# An antibody Fv against a beetle U2A'/phosphoprotein 32 family protein

The target was a U2A'/phosphoprotein 32 family A C-terminal domain-containing protein from the beetle group Cucujiformia, possibly just one domain of it. The site comprised its phenylalanine-rich N-terminus, a short helix and the adjoining loops.

Target sequence: MFFFCFSINKINSLADFQYCKRLEELYIRQNDIRDLNEVVYLQNLSNLKNLWLGENPCSNTEGYRRAVLKALPQLQKLDNIAVTQEELRDAQRNGR

Starting Fv: VH: QVQLQESGPGLVAPSQSLSITCTVSGFSLSDAFINWVRQPPGKGLEWLGMIFRIGIILYNSALKSRLSISKDNSKSQVFLKMNSLHTDDTARYYCARELDEAMAYWGQGTTLTVSS VL: DIVLTQSPASLSASVGETVTITCRASGNIGDLLAWYQQKQGKSPQLLVYYTDNLADGVPSRFSGSGSGTQYSLKINSLQPDDFGSYYCQHDYRSPPTFGGGTKLEIK

Predicted structure:
């Protein structure tokens, strides 16, 4: 599938989505993803353009948006907010 | 060789519940996406839901309130449960393994008749 | 939900003829269209996935094509074993839906 909508569920892991190679859009708002490192499962989804991960415990992490964009530079939209090239460049810069 | 086989009660009264078991062989359930599909007599195919490799479950939203999908990887079994049966739930029920985003392998199906 | 409309609903043809079955989607399905064959009293069998890829063991006289919202299954040189029902199915978004089917009957 190119598109999954799982908003307002009790999903606690993104691991299953690593096998969804053609996935372009994932709406998983209001779930139970606690560890922000879960987004690493999505890093090889080269067609993933749009992610809505807000209102998960992991989204309360300081630096959340920057960390997601560092792991997923292919995103065009995160939490319904368009990703800018400046934002991507800032996220890819080191943790100096 | 990949095989799937459904087993169920055959005949059930309205308002009762259905439980169908899909037993698989020739592959590990932990590596598989399994879909459930039904076909009313003389009619087309309707997707009911799927269970992902690790355990995410996706339901047809029209039926979600009445459906439950689960599996036991160690027994090579996938389970479909449906509550509050109507005569319209009379159909042949299939499980199918998904590969390359298509249902590559199907069971033979099991017929459910909902009748008083 | 994305609706798949198959044409024709039924078709009579002779062995050796070439037939084309069409599937029109109510919205974009990203070429994620599969075709299944179902013979009377049997389970569906995958013929084509991702528009134009033949499943293992499917004869090369079957071919799929299409893009956008318009898709086709072509069967060259019909054989007696090809008679039955054909269904298209998309897997673009939930729920995956099937076309209403095309019954291919011997003339």
């Amino acid at each position: 599938m190119f598109f999954f909508c799982f908003s307002i569920n009790k999903i606690n892991s993104l691991a299953d989505f690593q096998y969804c190679k053609r996935l372009e859009e994932l709406y998983i708002r209001q779930n139970d993803i606690r560890d922000l490192n879960e987004v690493v499962y999505l890093q090889n989804l080269s067609n993933l353009k749009n992610l809505w991960l807000g209102e998960n415990p992991c989204s309360n992490t300081e630096g959340y948006r920057r960390a997601v964009l560092k792991a997923l530079p292919q995103l065009q939209k995160l939490d319904n907010i368009a990703v800018t090239q400046e934002e991507l460049r800032d996220a890819q810069r080191n943790g100096r | 060789q990949v095989q799937l086989q459904e087993s169920g009660p055959g005949l059930v009264a309205p308002s009762q519940s259905l439980s169908i078991t899909c037993t698989v062989s020739g592959f590990s359930l932990s590596d598989a996406f399994i879909n459930w599909v039904r076909q009313p007599p003389g009619k087309g195919l309707e997707w009911l839901g799927m269970i992902f490799r690790i355990g995410i479950i996706l339901y047809n939203s029209a039926l979600k309130s009445r459906l439950s999908i689960s599996k036991d990887n160690s027994k090579s079994q996938v389970f479909l449960k449906m509550n509050s049966l109507h005569t319209d739930d009379t159909a042949r029920y299939y499980c199918a393994r998904e590969l390359d985003e298509a249902m590559a392998y199907w069971g033979q199906g099991t017929t459910l008749t909902v009748s008083s | 939900d994305i609706v798949l409309t198959q044409s024709p609903a039924s078709l009579s043809a002779s062995v050796g003829e070439t037939v084309t079955i069409t599937c029109r989607a109510s919205g974009n399905i990203g070429d994620l269209l599969a075709w299944y064959q179902q013979k009377q009293g049997k389970s569906p069998q995958l013929l084509v996935y991702y528009t134009d890829n033949l499943a293992d063991g499917v004869p090369s006289r079957f071919s799929g094509s299409g893009s956008g919202t318009q898709y086709s299954l072509k069967i060259n040189s019909l054989q007696p074993d090809d008679f039955g029902s054909y269904y298209c199915q998309h897997d673009y978004r939930s729920p995956p839906t099937f076309g209403g089917g095309t019954k291919l009957e011997i003339k």

Every structure and outcome here was computed, and none was measured in a laboratory. Binder residues carry VH or VL and are numbered sequentially along each chain, not by an antibody scheme. Residues without a prefix belong to the target.

At the start, CDR-H2 lay against D16 and nearby hydrophobic side chains, CDR-L3 covered M1 to F3, and VH E101 formed a salt bridge with R22. Each design was built on and compared with the reference, the best design up to that point.

## The light chain and the N-terminus

VL G30->R / VL R93->L was predicted to improve binding. In CDR-L1, the glycine had only grazed F2, whereas arginine packed against it and formed a salt bridge with E24. In CDR-L3, leucine kept the old contact with F3. Elsewhere, VL Y50 gained a hydrogen bond to R22, VL D91 gained one to the M1 backbone, and VL Y92 reached F3. The salt bridge was a plausible contributor, though neither mutation was tested alone. This design became the reference.

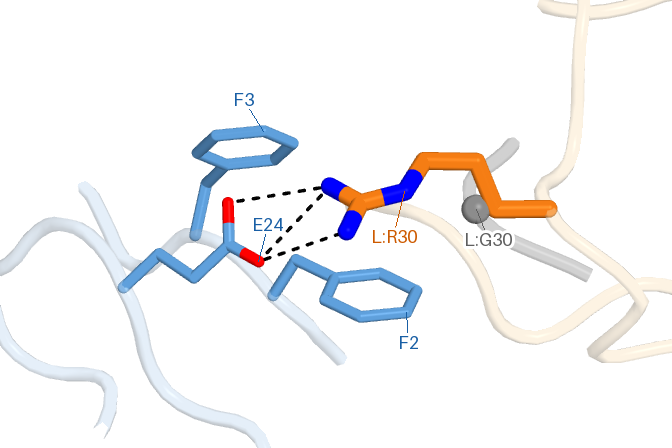
VL G30->R near F2, F3 and E24, with the old side chain in gray, the new one in orange and target residues in blue. The close-ups each come from a single predicted structure, whose polar contacts are dashed; a bond that most other predictions lack is treated as absent in the text.

With VL R30->K / VL L32->Y, predicted affinity fell sharply. The original residues had both touched F2, with VL R30 also pairing with E24 and VL L32 meeting R22. The mutant could not be placed reliably, so its contacts were unknown. Lysine preserved the charge, and crowding by tyrosine was only one possible explanation.

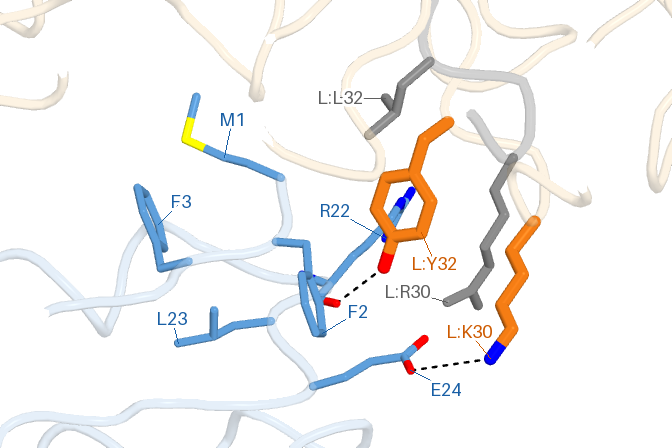
VL R30->K / VL L32->Y with M1, F2, F3, R22, L23 and E24.

VL S94->L was predicted to be harmful. This CDR-L3 position still touched M1, but VH L58 lost M1 and F4, and VH F52 lost F6. The larger side chain may have disturbed the packing where the two chains met the target.

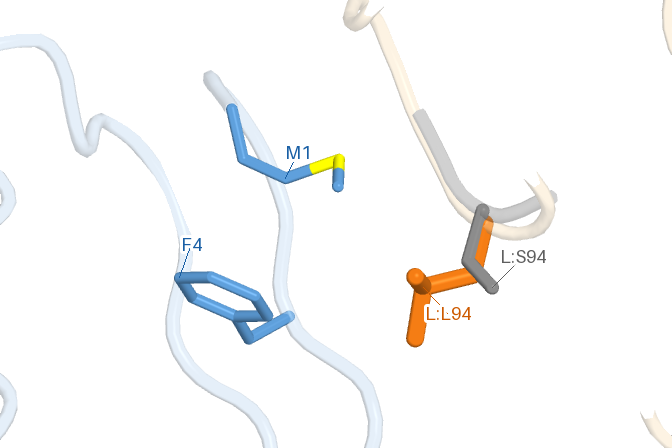
VL S94->L beside M1 and F4.

## Where VH and VL share the hydrophobic patch

Computed binding went up with VH F52->M / VL L32->A. In CDR-H2, methionine retained F4 and D16 but gave up F6. Alanine left R22 and only brushed F2, and the hydrogen bond from VL Y50 to R22 disappeared. These losses did not explain the gain, although smaller or more flexible side chains might have eased the fit. Both mutations entered the reference.

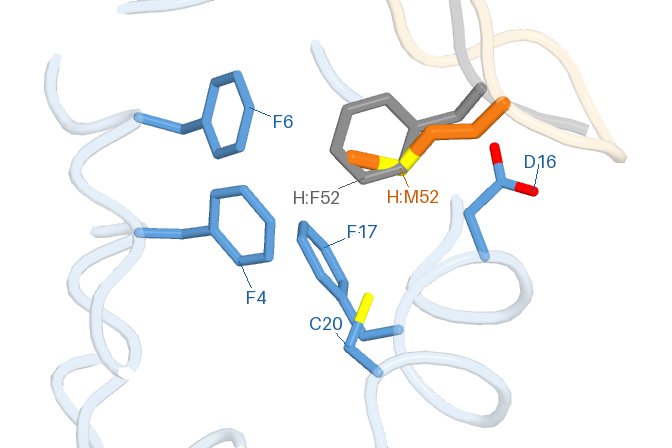
VH F52->M among F4, F6, D16, F17 and C20.

VH L58->A / VL R30->G was expected to give a weaker binder. The CDR-H2 leucine had spanned M1, F4 and F6, while alanine reached only F6. Glycine gave up the E24 salt bridge and most of the contact with F2, and VH G55 lost its bond to D16. New contacts, including a hydrogen bond from VH R53 to Y19, apparently did not compensate.

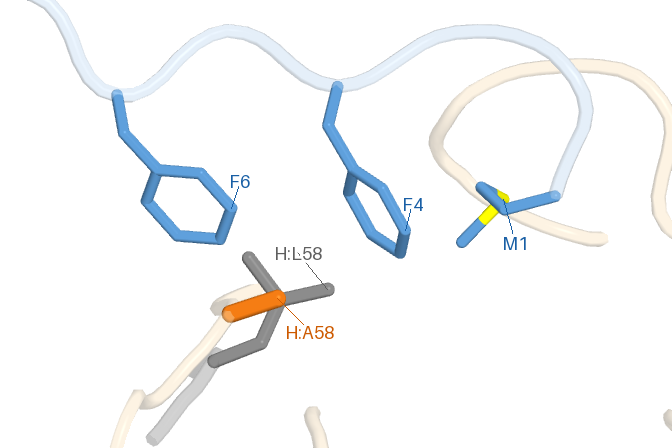
VH L58->A with M1, F4 and F6.

VL S94->L, tried on the updated reference, was again predicted to impair binding. Leucine now touched F4 as well as M1, but VH L58 once more lost M1. The repetition suggested that the two leucines competed for space.

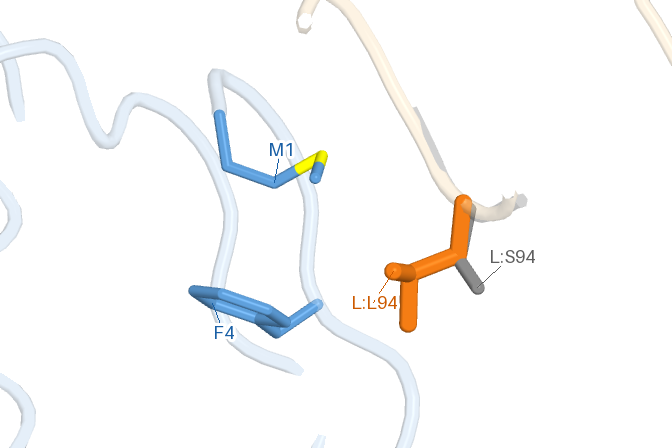
VL S94->L next to M1 and F4.

VH L58->R lowered predicted affinity. Arginine kept F4 and F6 but lost M1. Although VH R53 gained a bond to Y19 and VH I54 reached S13, VH G55 and VH I56 lost their backbone bonds to D16, and VH F33 left C20. A charged group probably suited this nonpolar patch poorly.

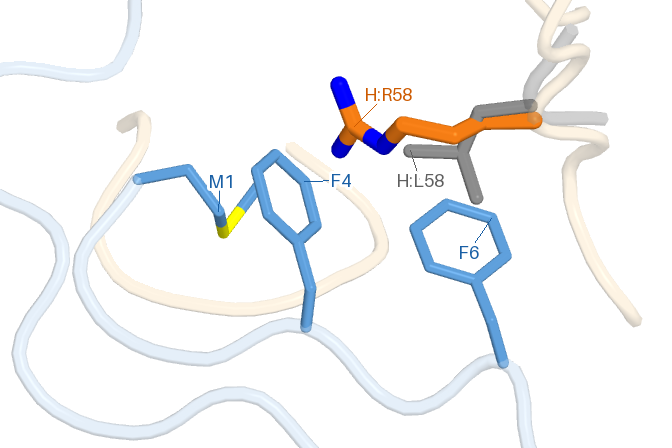
VH L58->R with M1, F4 and F6.

## CDR-H2 and its neighbors around the helix

For VH G55->F / VL P96->Q, computed binding went down. Phenylalanine kept the backbone bond to D16 and added packing on I11 and S13, while VH M52 reached C20. Glutamine touched M1 as proline had, but VL D91 lost a hydrogen bond to the M1 backbone. Glycine and proline both shape loops, so either replacement could have cost more than the new packing offered.

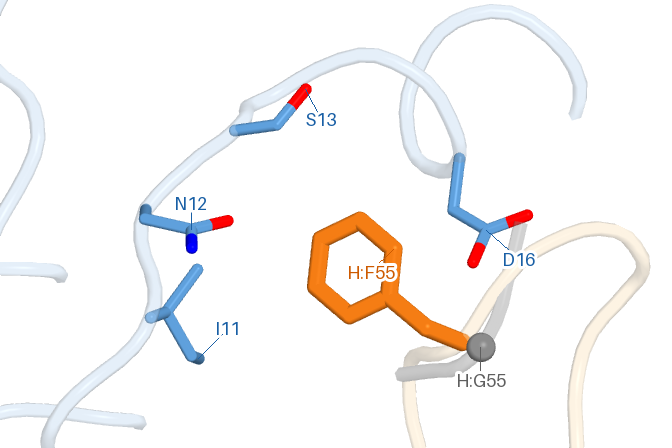
VH G55->F near I11, N12, S13 and D16.

VH I54->H was predicted to be helpful. Histidine preserved isoleucine's packing and backbone bond with D16, and added contact with A15 and a hydrogen bond to Y19. Its ring can both pack and hydrogen-bond, which likely suited this partly polar helix face. The mutation was carried forward.

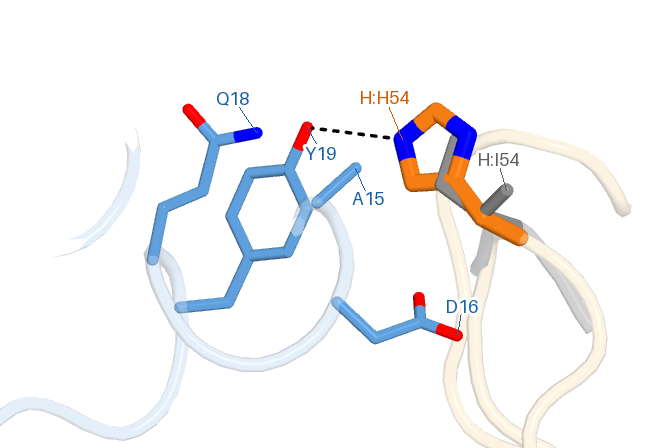
VH I54->H against A15, D16, Q18 and Y19.

VH L58->F was expected to weaken binding. Phenylalanine touched M1, F4 and F6 just as leucine had, and the only loss was between VL L93 and F3. The contacts offered little explanation, though the rigid ring may have fitted less well.

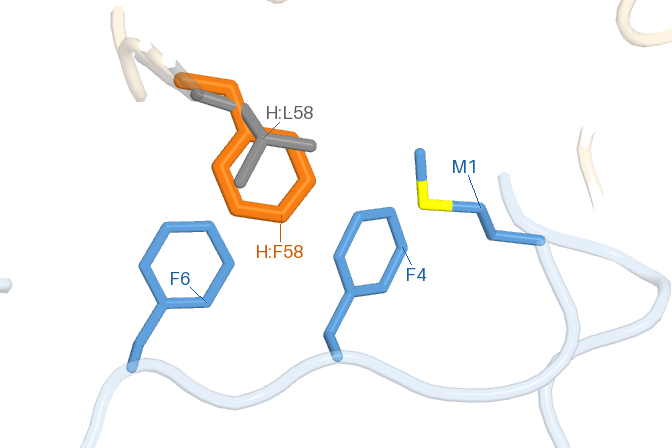
VH L58->F among M1, F4 and F6.

Predicted affinity also fell with VH H54->L / VL S94->A. Leucine maintained the A15 and D16 contacts but could not hydrogen-bond to Y19, while alanine still touched M1. The missing bond was a reasonable suspect, but an effect of the alanine could not be excluded.

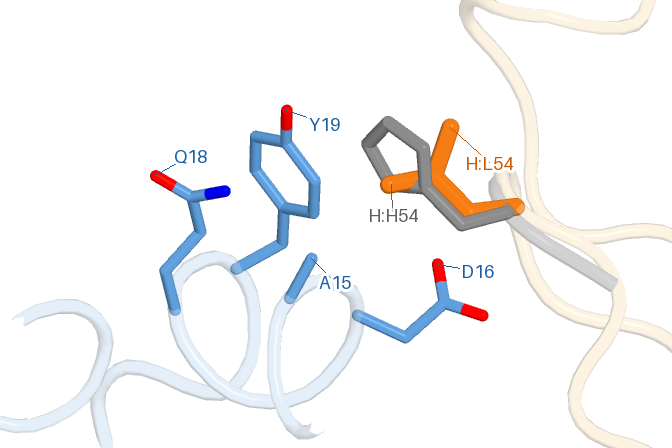
VH H54->L beside A15, D16, Q18 and Y19.

## The charged loop and the helix

VL R30->Y / VL Y50->I was predicted to impair binding severely. Tyrosine packed on F2 without the E24 salt bridge, and isoleucine in CDR-L2 still met R22. VH E101 and VL D91 each lost a bond to the M1 backbone, and VL Y92 lost F3, suggesting that the hold on the N-terminus had loosened too.

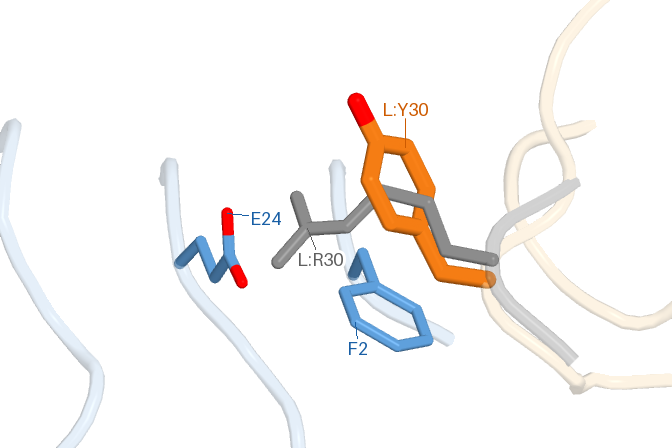
VL R30->Y with F2 and E24.

VH H54->K / VL R30->Y was expected to be a weaker binder. Lysine stayed on D16 but formed no salt bridge with it, and lost A15 and Y19. Tyrosine again kept F2 without pairing with E24. Either lost polar interaction could have mattered.

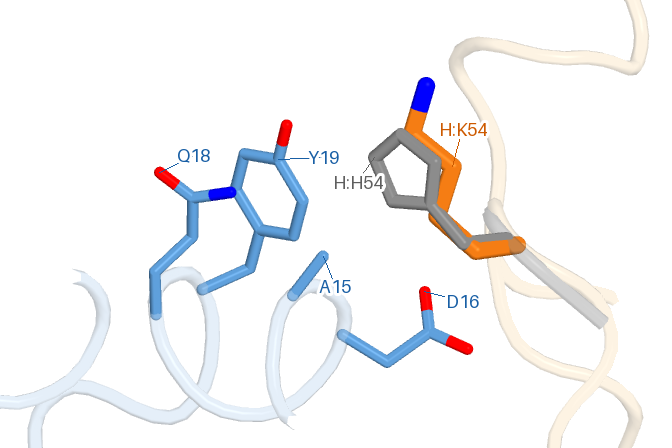
VH H54->K near A15, D16, Q18 and Y19.

Computed binding dropped steeply with VH R53->Y / VH D100->N. Tyrosine preserved arginine's backbone bond to D16 and its packing on Y19. In CDR-H3, aspartate had been at the edge of R22, and asparagine made no stable contact. Such small changes did not account for the drop, although removing charges near D16 and R22 may have contributed.

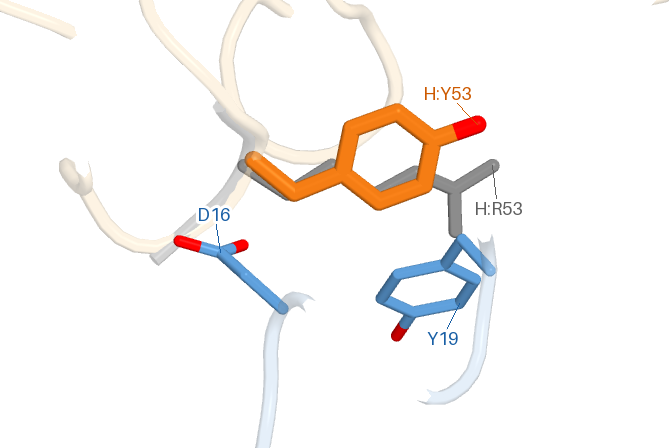
VH R53->Y beside D16 and Y19.

VH F33->W / VL Y50->L was predicted to be harmful. In CDR-H1, tryptophan retained C20 but lost Y19. Leucine scarcely reached R22, where tyrosine had packed, and VH E101 lost its bond to the M1 backbone. The original rings seemed better matched to these surfaces, though their effects were not separated.

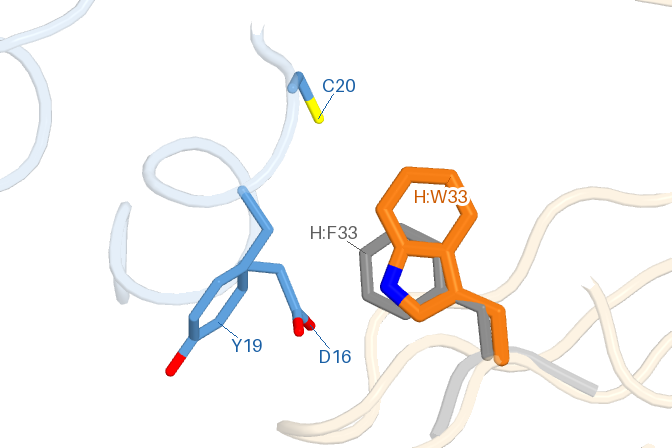
VH F33->W with D16, Y19 and C20.

VH I57->L left predicted affinity about the same. Both isomers made only glancing contact with F6, consistent with a peripheral position in CDR-H2. VL L93 lost F3 at no evident cost, and the reference was unchanged.

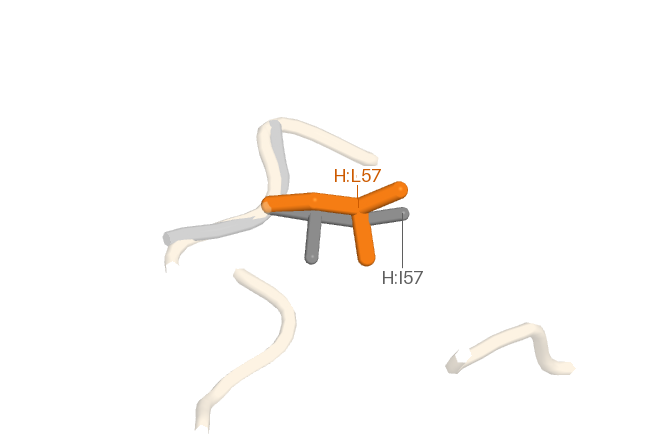
VH I57->L, with no target residue close enough to be drawn.

## What the target wants from a binder

The best design carried VH F52->M / VH I54->H / VL G30->R / VL L32->A / VL R93->L. It was predicted to bind far better than the starting Fv, and its interface was modelled with confidence.

Its sequence: VH: QVQLQESGPGLVAPSQSLSITCTVSGFSLSDAFINWVRQPPGKGLEWLGMIMRHGIILYNSALKSRLSISKDNSKSQVFLKMNSLHTDDTARYYCARELDEAMAYWGQGTTLTVSS VL: DIVLTQSPASLSASVGETVTITCRASGNIRDALAWYQQKQGKSPQLLVYYTDNLADGVPSRFSGSGSGTQYSLKINSLQPDDFGSYYCQHDYLSPPTFGGGTKLEIK

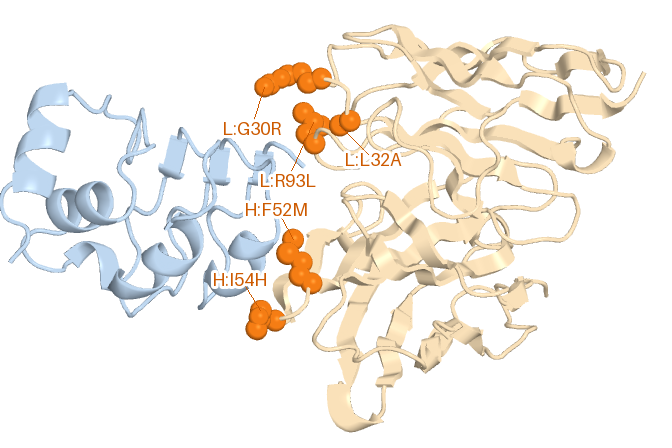
The whole final complex, with the target in pale blue, the binder in pale orange and side chains that differ from the start as orange spheres.

At the N-terminus, the predictions favored nonpolar side chains of moderate size: leucine at VH 58 across M1, F4 and F6, and methionine at VH 52, introduced together with alanine at VL 32. They favored keeping a small serine at VL 94 and proline at VL 96 beside M1, with VL D91 and VL Y92 bonding to the target backbone and VL L93 on F3.

At the helix, the favored arrangement had the backbone of VH 53 to 56 bonded to D16, VH I56 packed on F6, I11 and F17, and VH F33 on Y19 and C20. Histidine at VH 54, able to bond to Y19, was the only gain traced to a single mutation. At the charged loop, the predictions favored arginine at VL 30 for E24, and VH E101 and VL Y50 for R22.

They argued against leucine at VL 94 and against arginine or phenylalanine at VH 58. On the evidence of paired mutations only, they also discouraged replacing VL R30, VL Y50, VH R53 or VH D100. Extra contacts alone were a poor guide, especially when existing packing or backbone bonds were lost in exchange.